# A helical minibinder and its interface with a YCII-related protein

The starting design is a 66-residue minibinder whose three helices lie against a largely helical surface of its target, a YCII-related domain-containing protein from leotiomyceta.

Target sequence: MSLTRSTRQAYLQLARTLKYPSNLSKGRNVSAVDTPVKHEWIVILPDSEGALERRNKARPDHLKALIPRVAAGFWTFGGAVLEETEAPGEYLKVKGSVMLALAESKEQVLQALREDIFHTAGVWDWDKVQVLPFKTGIRKPL

Starting design: DDDEEVEELLELIYRFFYELVKNGKSDIDIDEVVKALRKLLKIAEKEGEDEAAEIARDLIRFMQYF

Predicted complex (target, then binder):
Amino acid sequence: MSLTRSTRQAYLQLARTLKYPSNLSKGRNVSAVDTPVKHEWIVILPDSEGALERRNKARPDHLKALIPRVAAGFWTFGGAVLEETEAPGEYLKVKGSVMLALAESKEQVLQALREDIFHTAGVWDWDKVQVLPFKTGIRKPL
Amino acid sequence: DDDEEVEELLELIYRFFYELVKNGKSDIDIDEVVKALRKLLKIAEKEGEDEAAEIARDLIRFMQYF
């Protein structure tokens, strides 16, 4: 059950394209002089009390809306904050999100959050959102 | 045939991401994309395709934890 060479090449090419989703966006050669200055932001998003069921129901739409921004390079890191470490065979007890953004301003980050279904469906506790200027020092793949 | 299965799985996954990036939406079911990624991961592991397996694991993690 060995893959043919052409099938293997197509698999690797597609997999690399999906790993770097900016390759799906229409990019142009833009000189660094013409590119707006972007800053890093750490984004800390506690969930509202009792939000887990709302989060699970909204998550498919959240993920679908998130992907274009990930592909555009706006979200550069993200994940779920857990109540406790995962145990085998247990559902994740998610209590929030943490993300890193690459954006020109805090307001751009806040606007992206307001458009997200996790905001509009009351998953994130908007009173507790934090968007802070940040500098990444270490970043290693998992 | 593994070749045909791999091509079908890759087409589904590619179309999902392409539609979201280019059109802003996709009607493809996320559960089917995750199932396809898990099947591709098993095939890549069996065939010793280490880079493809790593990418599949990364995409599954993205789909599950974001």
């Amino acid at each position: 059950m060995s893959l043919t060479r052409s099938t293997r090449q197509a698999y690797l090419q597609l997999a690399r394209t999906l790993k770097y989703p900016s390759n799906l966006s229409k990019g142009r050669n833009v000189s660094a002089v013409d590119t707006p200055v972007k800053h890093e932001w750490i984004v800390i998003l506690p969930d509202s009390e009792g939000a887990l069921e709302r989060r699970n129901k909204a998550r498919p739409d959240h993920l679908k809306a998130l992907i274009p921004r990930v592909a555009a390079g706006f979200w550069t890191f993200g994940g779920a904050v857990l109540e406790e470490t995962e145990a085998p065979g247990e559902y994740l007890k998610v209590k929030g999100s943490v993300m890193l953004a690459l954006a020109e301003s805090k307001e751009q980050v806040l606007q992206a959050l307001r458009e997200d279904i996790f905001h509009t469906a009351g998953v994130w506790d908007w009173d507790k959102v934090q968007v802070l200027p940040f500098k990444t020092g270490i970043r290693k793949p998992l | 045939d593994d070749d045909e299965e791999v091509e079908e799985l890759l087409e589904l996954i590619y179309r999902f991401f392409y539609e979201l990036v280019k059109n802003g939406k996709s009607d493809i079911d996320i559960d089917e994309v995750v199932k396809a990624l898990r099947k591709l991961l098993k095939i890549a592991e069996k065939e010793g395709e280490d880079e493809a397996a790593e990418i599949a694991r990364d995409l599954i993690r993205f789909m599950q934890y974001f």

Along the binder's first helix, Val6, Leu10 and Tyr14 follow the target's N-terminal stretch from Leu3 to Leu14, while binder Phe16, Phe17 and Leu20 gather around target Ile67. The loop that follows hydrogen-bonds through its backbone to target Lys64, and the second helix begins beside target Pro60. The third helix runs past target Ala15, Leu18 and Lys19 and leads into a short tail that pairs with the backbone of target Ala80.

All structures and changes in binding described here come from computation, not from experiment. Each step alters the current lead, the best design up to that point, and is judged against it.

## The third helix and the tail

The first step puts valine in place of binder Ala52, which rests on target Tyr11. Predicted binding is essentially unchanged, and the starting design remains the current lead. The valine leaves Tyr11 and only grazes target Leu12, so its extra bulk seems to find little to grip.

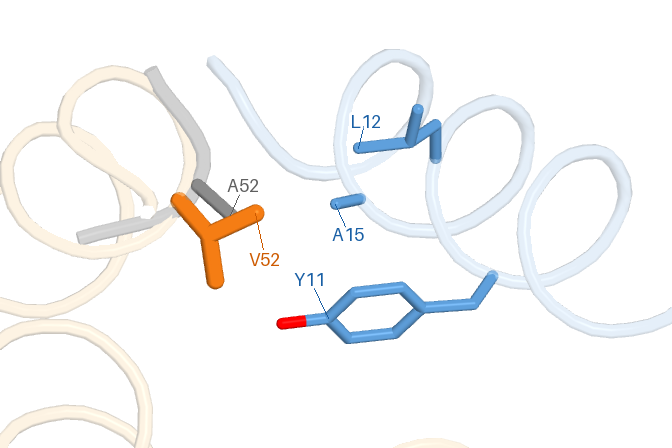
Valine in place of binder Ala52 near target Tyr11, Leu12 and Ala15, with the old side chain gray, the new one orange and target residues blue. Each close-up shows one of several predicted models, with close polar atoms joined by dashes; the text follows the consensus of the predictions, so the two can differ.

Next comes asparagine in place of Phe66, the binder's C-terminal residue, which lies against target Leu66, Gly78 and Met99. This design comes out ahead in the prediction and becomes the current lead. Asn66 keeps the contact with Leu66, gives up the others, and hydrogen-bonds through its backbone to target Arg59. A smaller, polar residue may let the chain end settle where its backbone can reach the arginine.

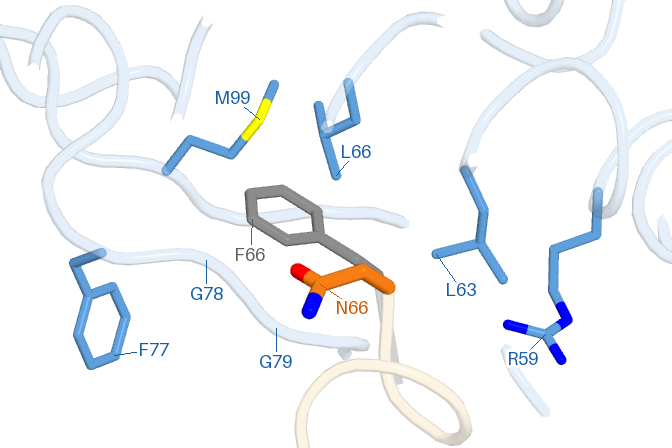
Asparagine in place of binder Phe66, with target Arg59, Leu66, Gly78 and Met99.

## Beside the target's N-terminal stretch

Aspartate in place of binder Glu7 is now combined with valine in place of Ala52. The glutamate brushes target Thr7, and the alanine sits on target Tyr11. The pair is predicted to be tolerated, without gain, and is not kept. Asp7 has no lasting partner, Val52 meets target Leu12, and binder Phe62 loses target Val70, suggesting an exchange of contacts with little net value.

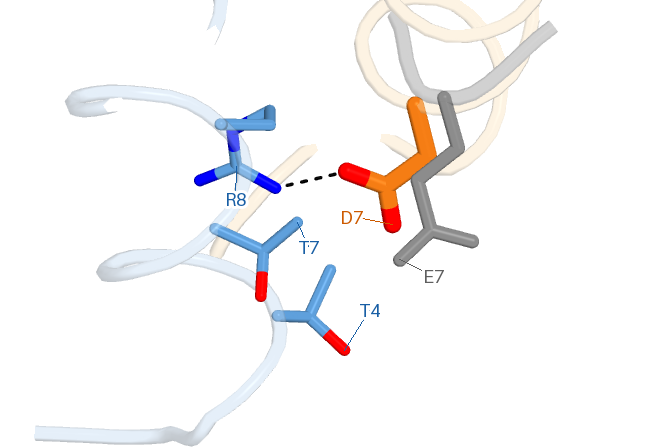
Aspartate in place of binder Glu7, with target Thr4, Thr7 and Arg8.

The following step isolates aspartate in place of binder Glu7, at the fringe of target Thr7. The prediction is level with the current lead, which stays. Asp7 does form a hydrogen bond to Thr7, but such a bond at an interface edge probably gains little over the bonds both groups could make with water.

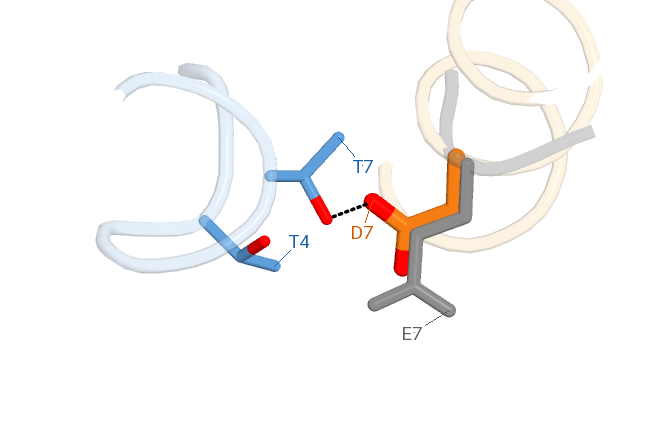
Aspartate in place of binder Glu7, with target Thr4 and Thr7.

## The start of the second helix

Valine in place of binder Ile30 arrives together with valine in place of Ala52. The isoleucine touches target Pro60, Leu63 and Lys64, and the alanine touches target Tyr11. Predicted binding is stronger, and both substitutions pass into the current lead.

Val30 keeps Pro60 and Lys64 but releases Leu63, while Val52 just reaches target Leu12. Binder Glu51 and Phe62 also let go of target Leu12 and Val70, respectively, so the contacts do not explain the gain. Since Val52 makes no difference in earlier steps, an easier fit at position 30 is plausible, but Val30 is never tested alone.

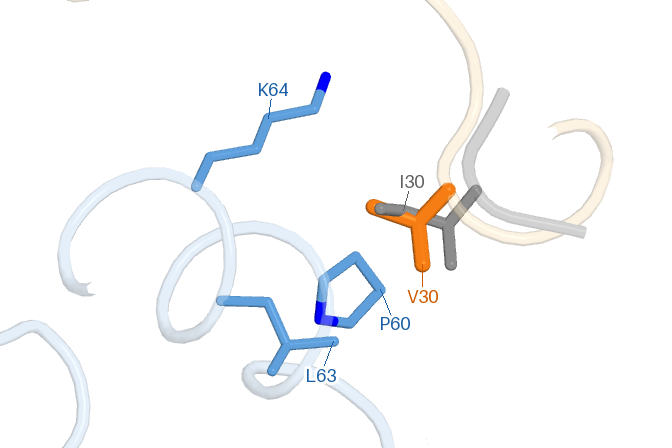
Valine in place of binder Ile30, with target Pro60, Leu63 and Lys64.

## Along the first helix

Lysine in place of binder Glu11 reverses the charge of a residue with no regular target contact. The prediction hardly moves, and the glutamate stays. Lys11 only skims target Thr7, so the position appears too peripheral for its charge to matter.

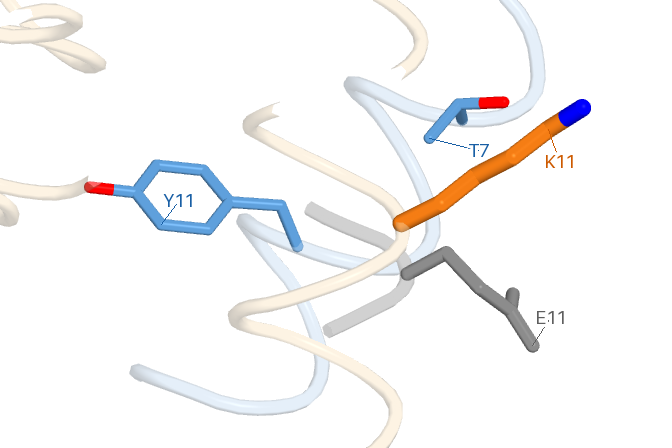
Lysine in place of binder Glu11, with target Thr7 and Tyr11.

Lysine in place of the unengaged binder Glu11 is then paired with isoleucine in place of Val21, which lies against target Leu24 and Ala71. This variant is predicted to bind about as well as the current lead and is set aside. Lys11 finds no partner, while Ile21 keeps the valine's contacts and adds target Thr17 and Ile67. Valine may already supply the useful nonpolar contact here.

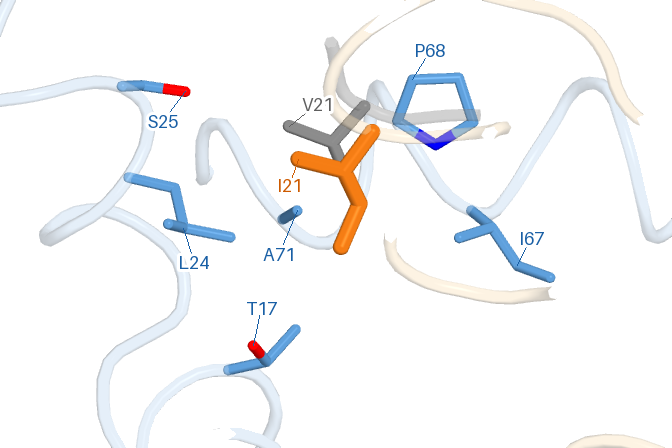
Isoleucine in place of binder Val21, with target Thr17, Leu24, Ile67 and Ala71.

One residue earlier in the binder, isoleucine goes in place of Leu20, which leans on target Lys64 and Ile67. The substitution is predicted to destabilize the complex and is dropped. Ile20 retains both partners and adds target Pro68, but binder Val21 loses target Ala71, and the backbone of binder Ile28 loses its hydrogen bond to Lys64. Isoleucine branches closer to the backbone than leucine, and that shape may nudge the helix end and adjoining loop out of position.

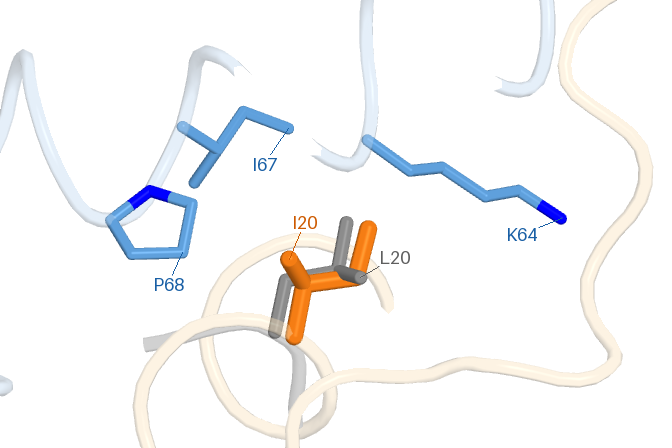
Isoleucine in place of binder Leu20, with target Lys64, Ile67 and Pro68.

Methionine in place of binder Leu10 alters a residue that rests on target Tyr11. It comes out neither ahead nor behind in the prediction, so leucine remains. Met10 spreads over target Thr7, Arg8 and Tyr11, and other binder residues gain contacts with target Tyr11 and Leu12, while binder Leu59 loses target Leu18. That loss, or the cost of ordering a flexible side chain, may offset the wider reach.

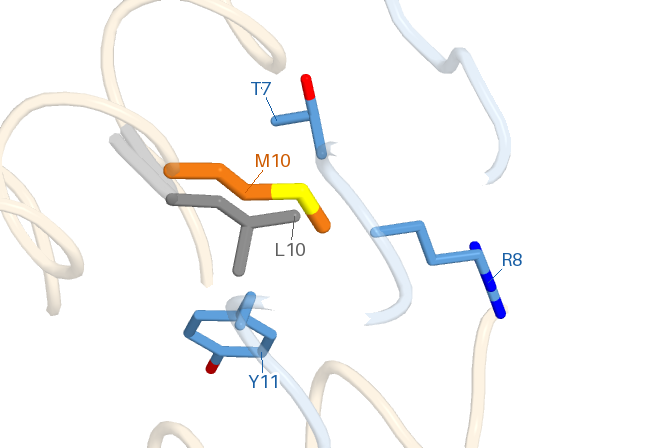
Methionine in place of binder Leu10, with target Thr7, Arg8 and Tyr11.

## The helix ends and the first loop

Near the end of the third helix, leucine goes in place of binder Met63, whose backbone hydrogen-bonds to target Arg59. Predicted binding stays about the same, as does the current lead. The bond survives, as might be expected of a backbone interaction, and binder Glu51 and Phe62 regain target Leu12 and Val70. Either nonpolar side chain seems to serve.

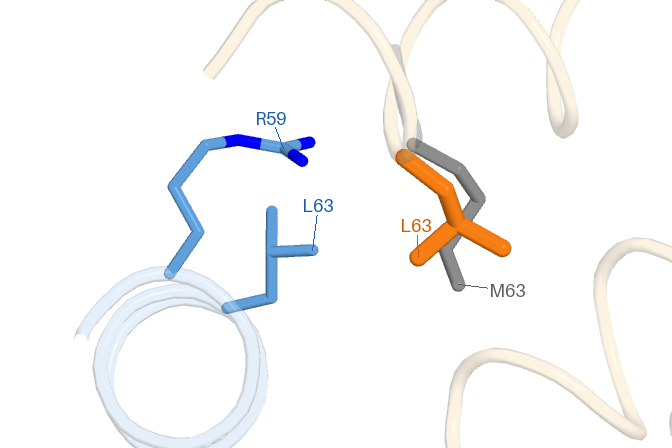
Leucine in place of binder Met63, with target Arg59 and Leu63.

Aspartate in place of binder Glu7 returns, now in a design where the glutamate has no persistent target contact. The predicted effect is neutral, and the substitution is not adopted. Asp7 makes only glancing contact with target Thr7, probably too little to count. Elsewhere, contacts form with target Tyr11 and Leu12, and binder Leu59 parts from target Leu18.

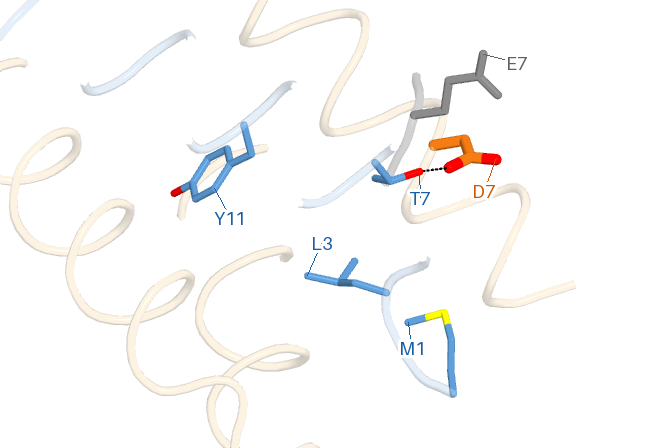
Aspartate in place of binder Glu7, with target Met1, Leu3, Thr7 and Tyr11.

In the loop after the first helix, leucine is put in place of binder Ser26, whose backbone hydrogen-bonds to target Lys64. The design is predicted to bind far worse and is discarded. The bond persists, and the shifts at target Leu12 and Leu18 also occur in neutral steps, so the contacts leave the drop unexplained. One possibility is that the turn needs a small, polar residue, and that leucine strains it while offering nothing to the target.

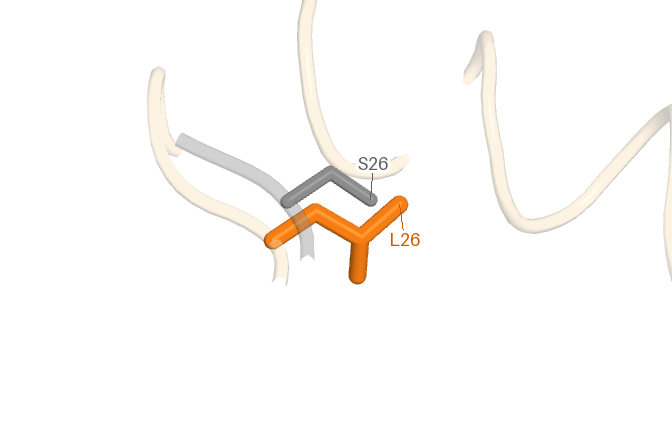
Leucine in place of binder Ser26, with no target residue near enough to be drawn.

Two binder substitutions are next combined: aspartate in place of Glu7, which lacks a steady partner, and isoleucine in place of Val21, which touches target Leu24 and Ala71. The prediction is a near tie, and neither is carried forward. Asp7 hydrogen-bonds to target Thr7, and Ile21 keeps Ala71 while trading Leu24 for target Ile67. Both positions appear to accommodate a close chemical relative without profiting from it.

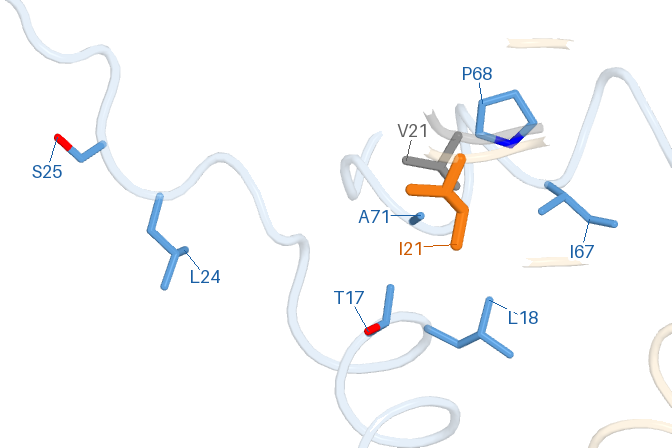
Isoleucine in place of binder Val21, with target residues including Leu24, Ile67 and Ala71.

## The two termini and the second loop

At the binder's N-terminal end, glutamate in place of Asp3 accompanies aspartate in place of Glu7. Of the old residues only Asp3 holds a contact, with target Leu3. The exchange is predicted to be tolerated but brings no advantage, so the current lead stands. Glu3 meets target Ser2, Asp7 brushes target Thr4 and Thr7, and binder Glu49 reaches target Met1. With both charges preserved, side-chain length seems to matter little on this edge.

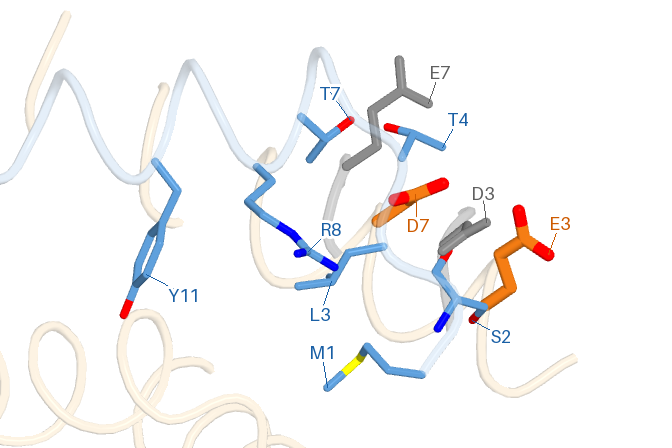
Glutamate in place of binder Asp3 and aspartate in place of binder Glu7, with target Ser2, Leu3, Thr4 and Thr7.

Another step places aspartate in place of binder Glu4, which stands clear of the target, and phenylalanine in place of Tyr65, which lies on target Leu92 and bonds backbone to backbone with target Ala80. Predicted binding is no stronger or weaker, and the pair is left behind. Asp4 stays unengaged, and Phe65 reproduces both tyrosine contacts, suggesting that the hydroxyl is dispensable.

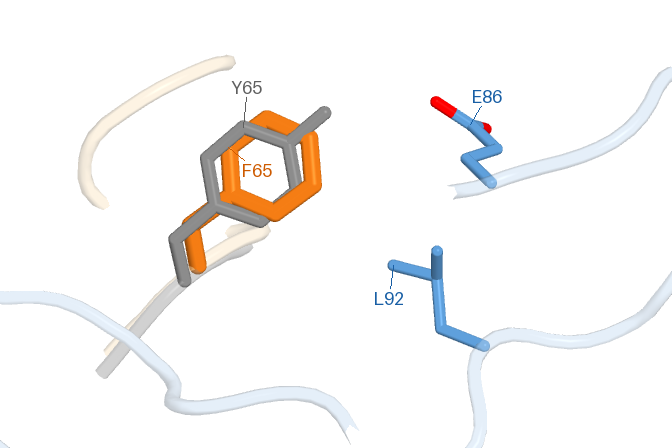
Phenylalanine in place of binder Tyr65, with target Glu86 and Leu92.

Threonine in place of binder Tyr14 is then joined by arginine in place of Asn66. The tyrosine covers target Leu14, while the asparagine touches target Leu66 and bonds through its backbone to target Arg59. This design comes out behind in the prediction and is not retained.

Thr14 meets target Ala10 instead of Leu14. Arg66 moves its backbone bond to target Arg55 and lies against Arg59, bringing two positive charges together, and binder Tyr65 loses its bond to target Ala80. Repulsion at the tail and removal of the aromatic ring are both credible causes, and this step cannot separate them.

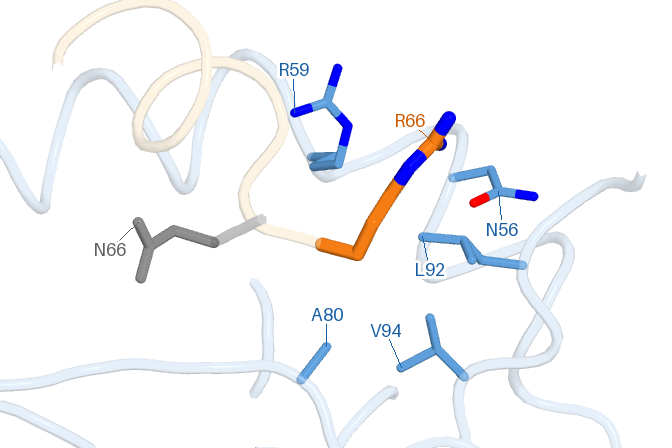
Arginine in place of binder Asn66, with the old binder overlaid on the new pose, near target Asn56, Arg59, Ala80 and Leu92.

In the loop before the third helix, aspartate goes in place of binder Glu49, which has no stable target contact in the current lead. The design is predicted to bind about equally well, and the glutamate is kept. Asp49 forms a salt bridge with target Arg8, amid shifts at target Leu12 and Leu18. The attraction may do little more than repay the cost of stripping water from the two charges.

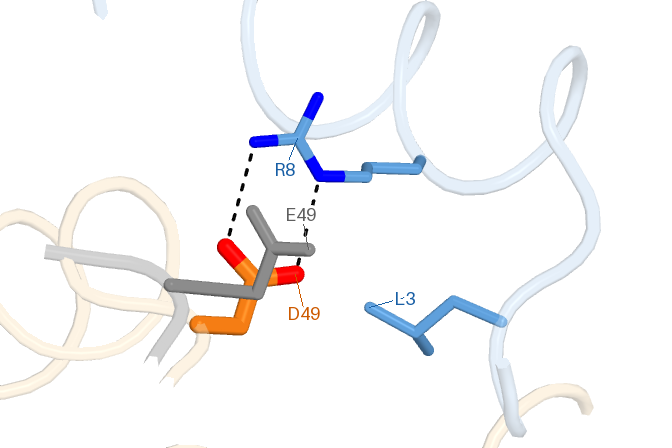
Aspartate in place of binder Glu49, with target Leu3 and Arg8.

## The interface as a whole

The best design overall is: DDDEEVEELLELIYRFFYELVKNGKSDIDVDEVVKALRKLLKIAEKEGEDEVAEIARDLIRFMQYN

It carries valine in place of Ile30, valine in place of Ala52 and asparagine in place of Phe66. It is predicted to bind far better than the starting design, and its interface is modelled with confidence.

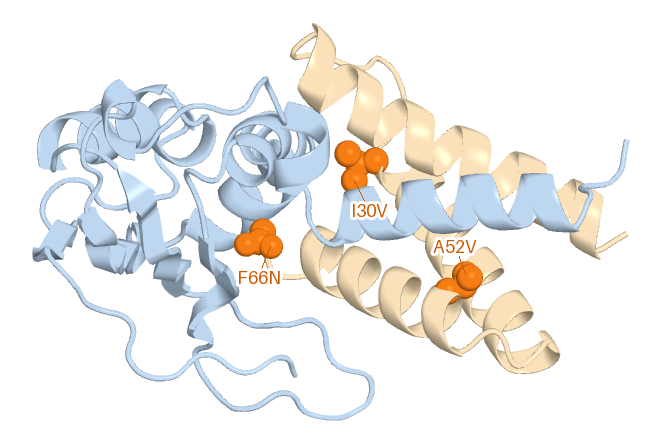
The whole final complex, with the target pale blue, the binder pale orange, and the substituted side chains of Val30, Val52 and Asn66 as orange spheres.

The predictions favor a binder with a nonpolar face bordered by backbone hydrogen bonds. In the model, binder Phe16, Phe17, Leu20 and Phe62 surround target Ile67, while binder Leu10, Tyr14 and Leu59 cover target Tyr11, Leu14 and Leu18. Binder Glu51 and Asp58 add salt bridges to target Arg16 and Lys19, though neither these acids nor those phenylalanines are tested by substitution. The binder's first loop offers its backbone to target Lys64, and its C-terminal end does the same for target Arg59 and Ala80.

Among the binder side chains compared, the predictions prefer leucine at 20, a small polar serine at 26, asparagine over phenylalanine at 66, and valine at 30, at least alongside Val52. They accept similar nonpolar residues at 10, 21 and 63 and either tyrosine or phenylalanine at 65, and they do not reward extra polar contacts to target Thr7 or Arg8. They argue against branching near the backbone at 20, a bulky nonpolar residue at 26, and the combination of a small residue at 14 with a positive charge at 66, beside target Arg59.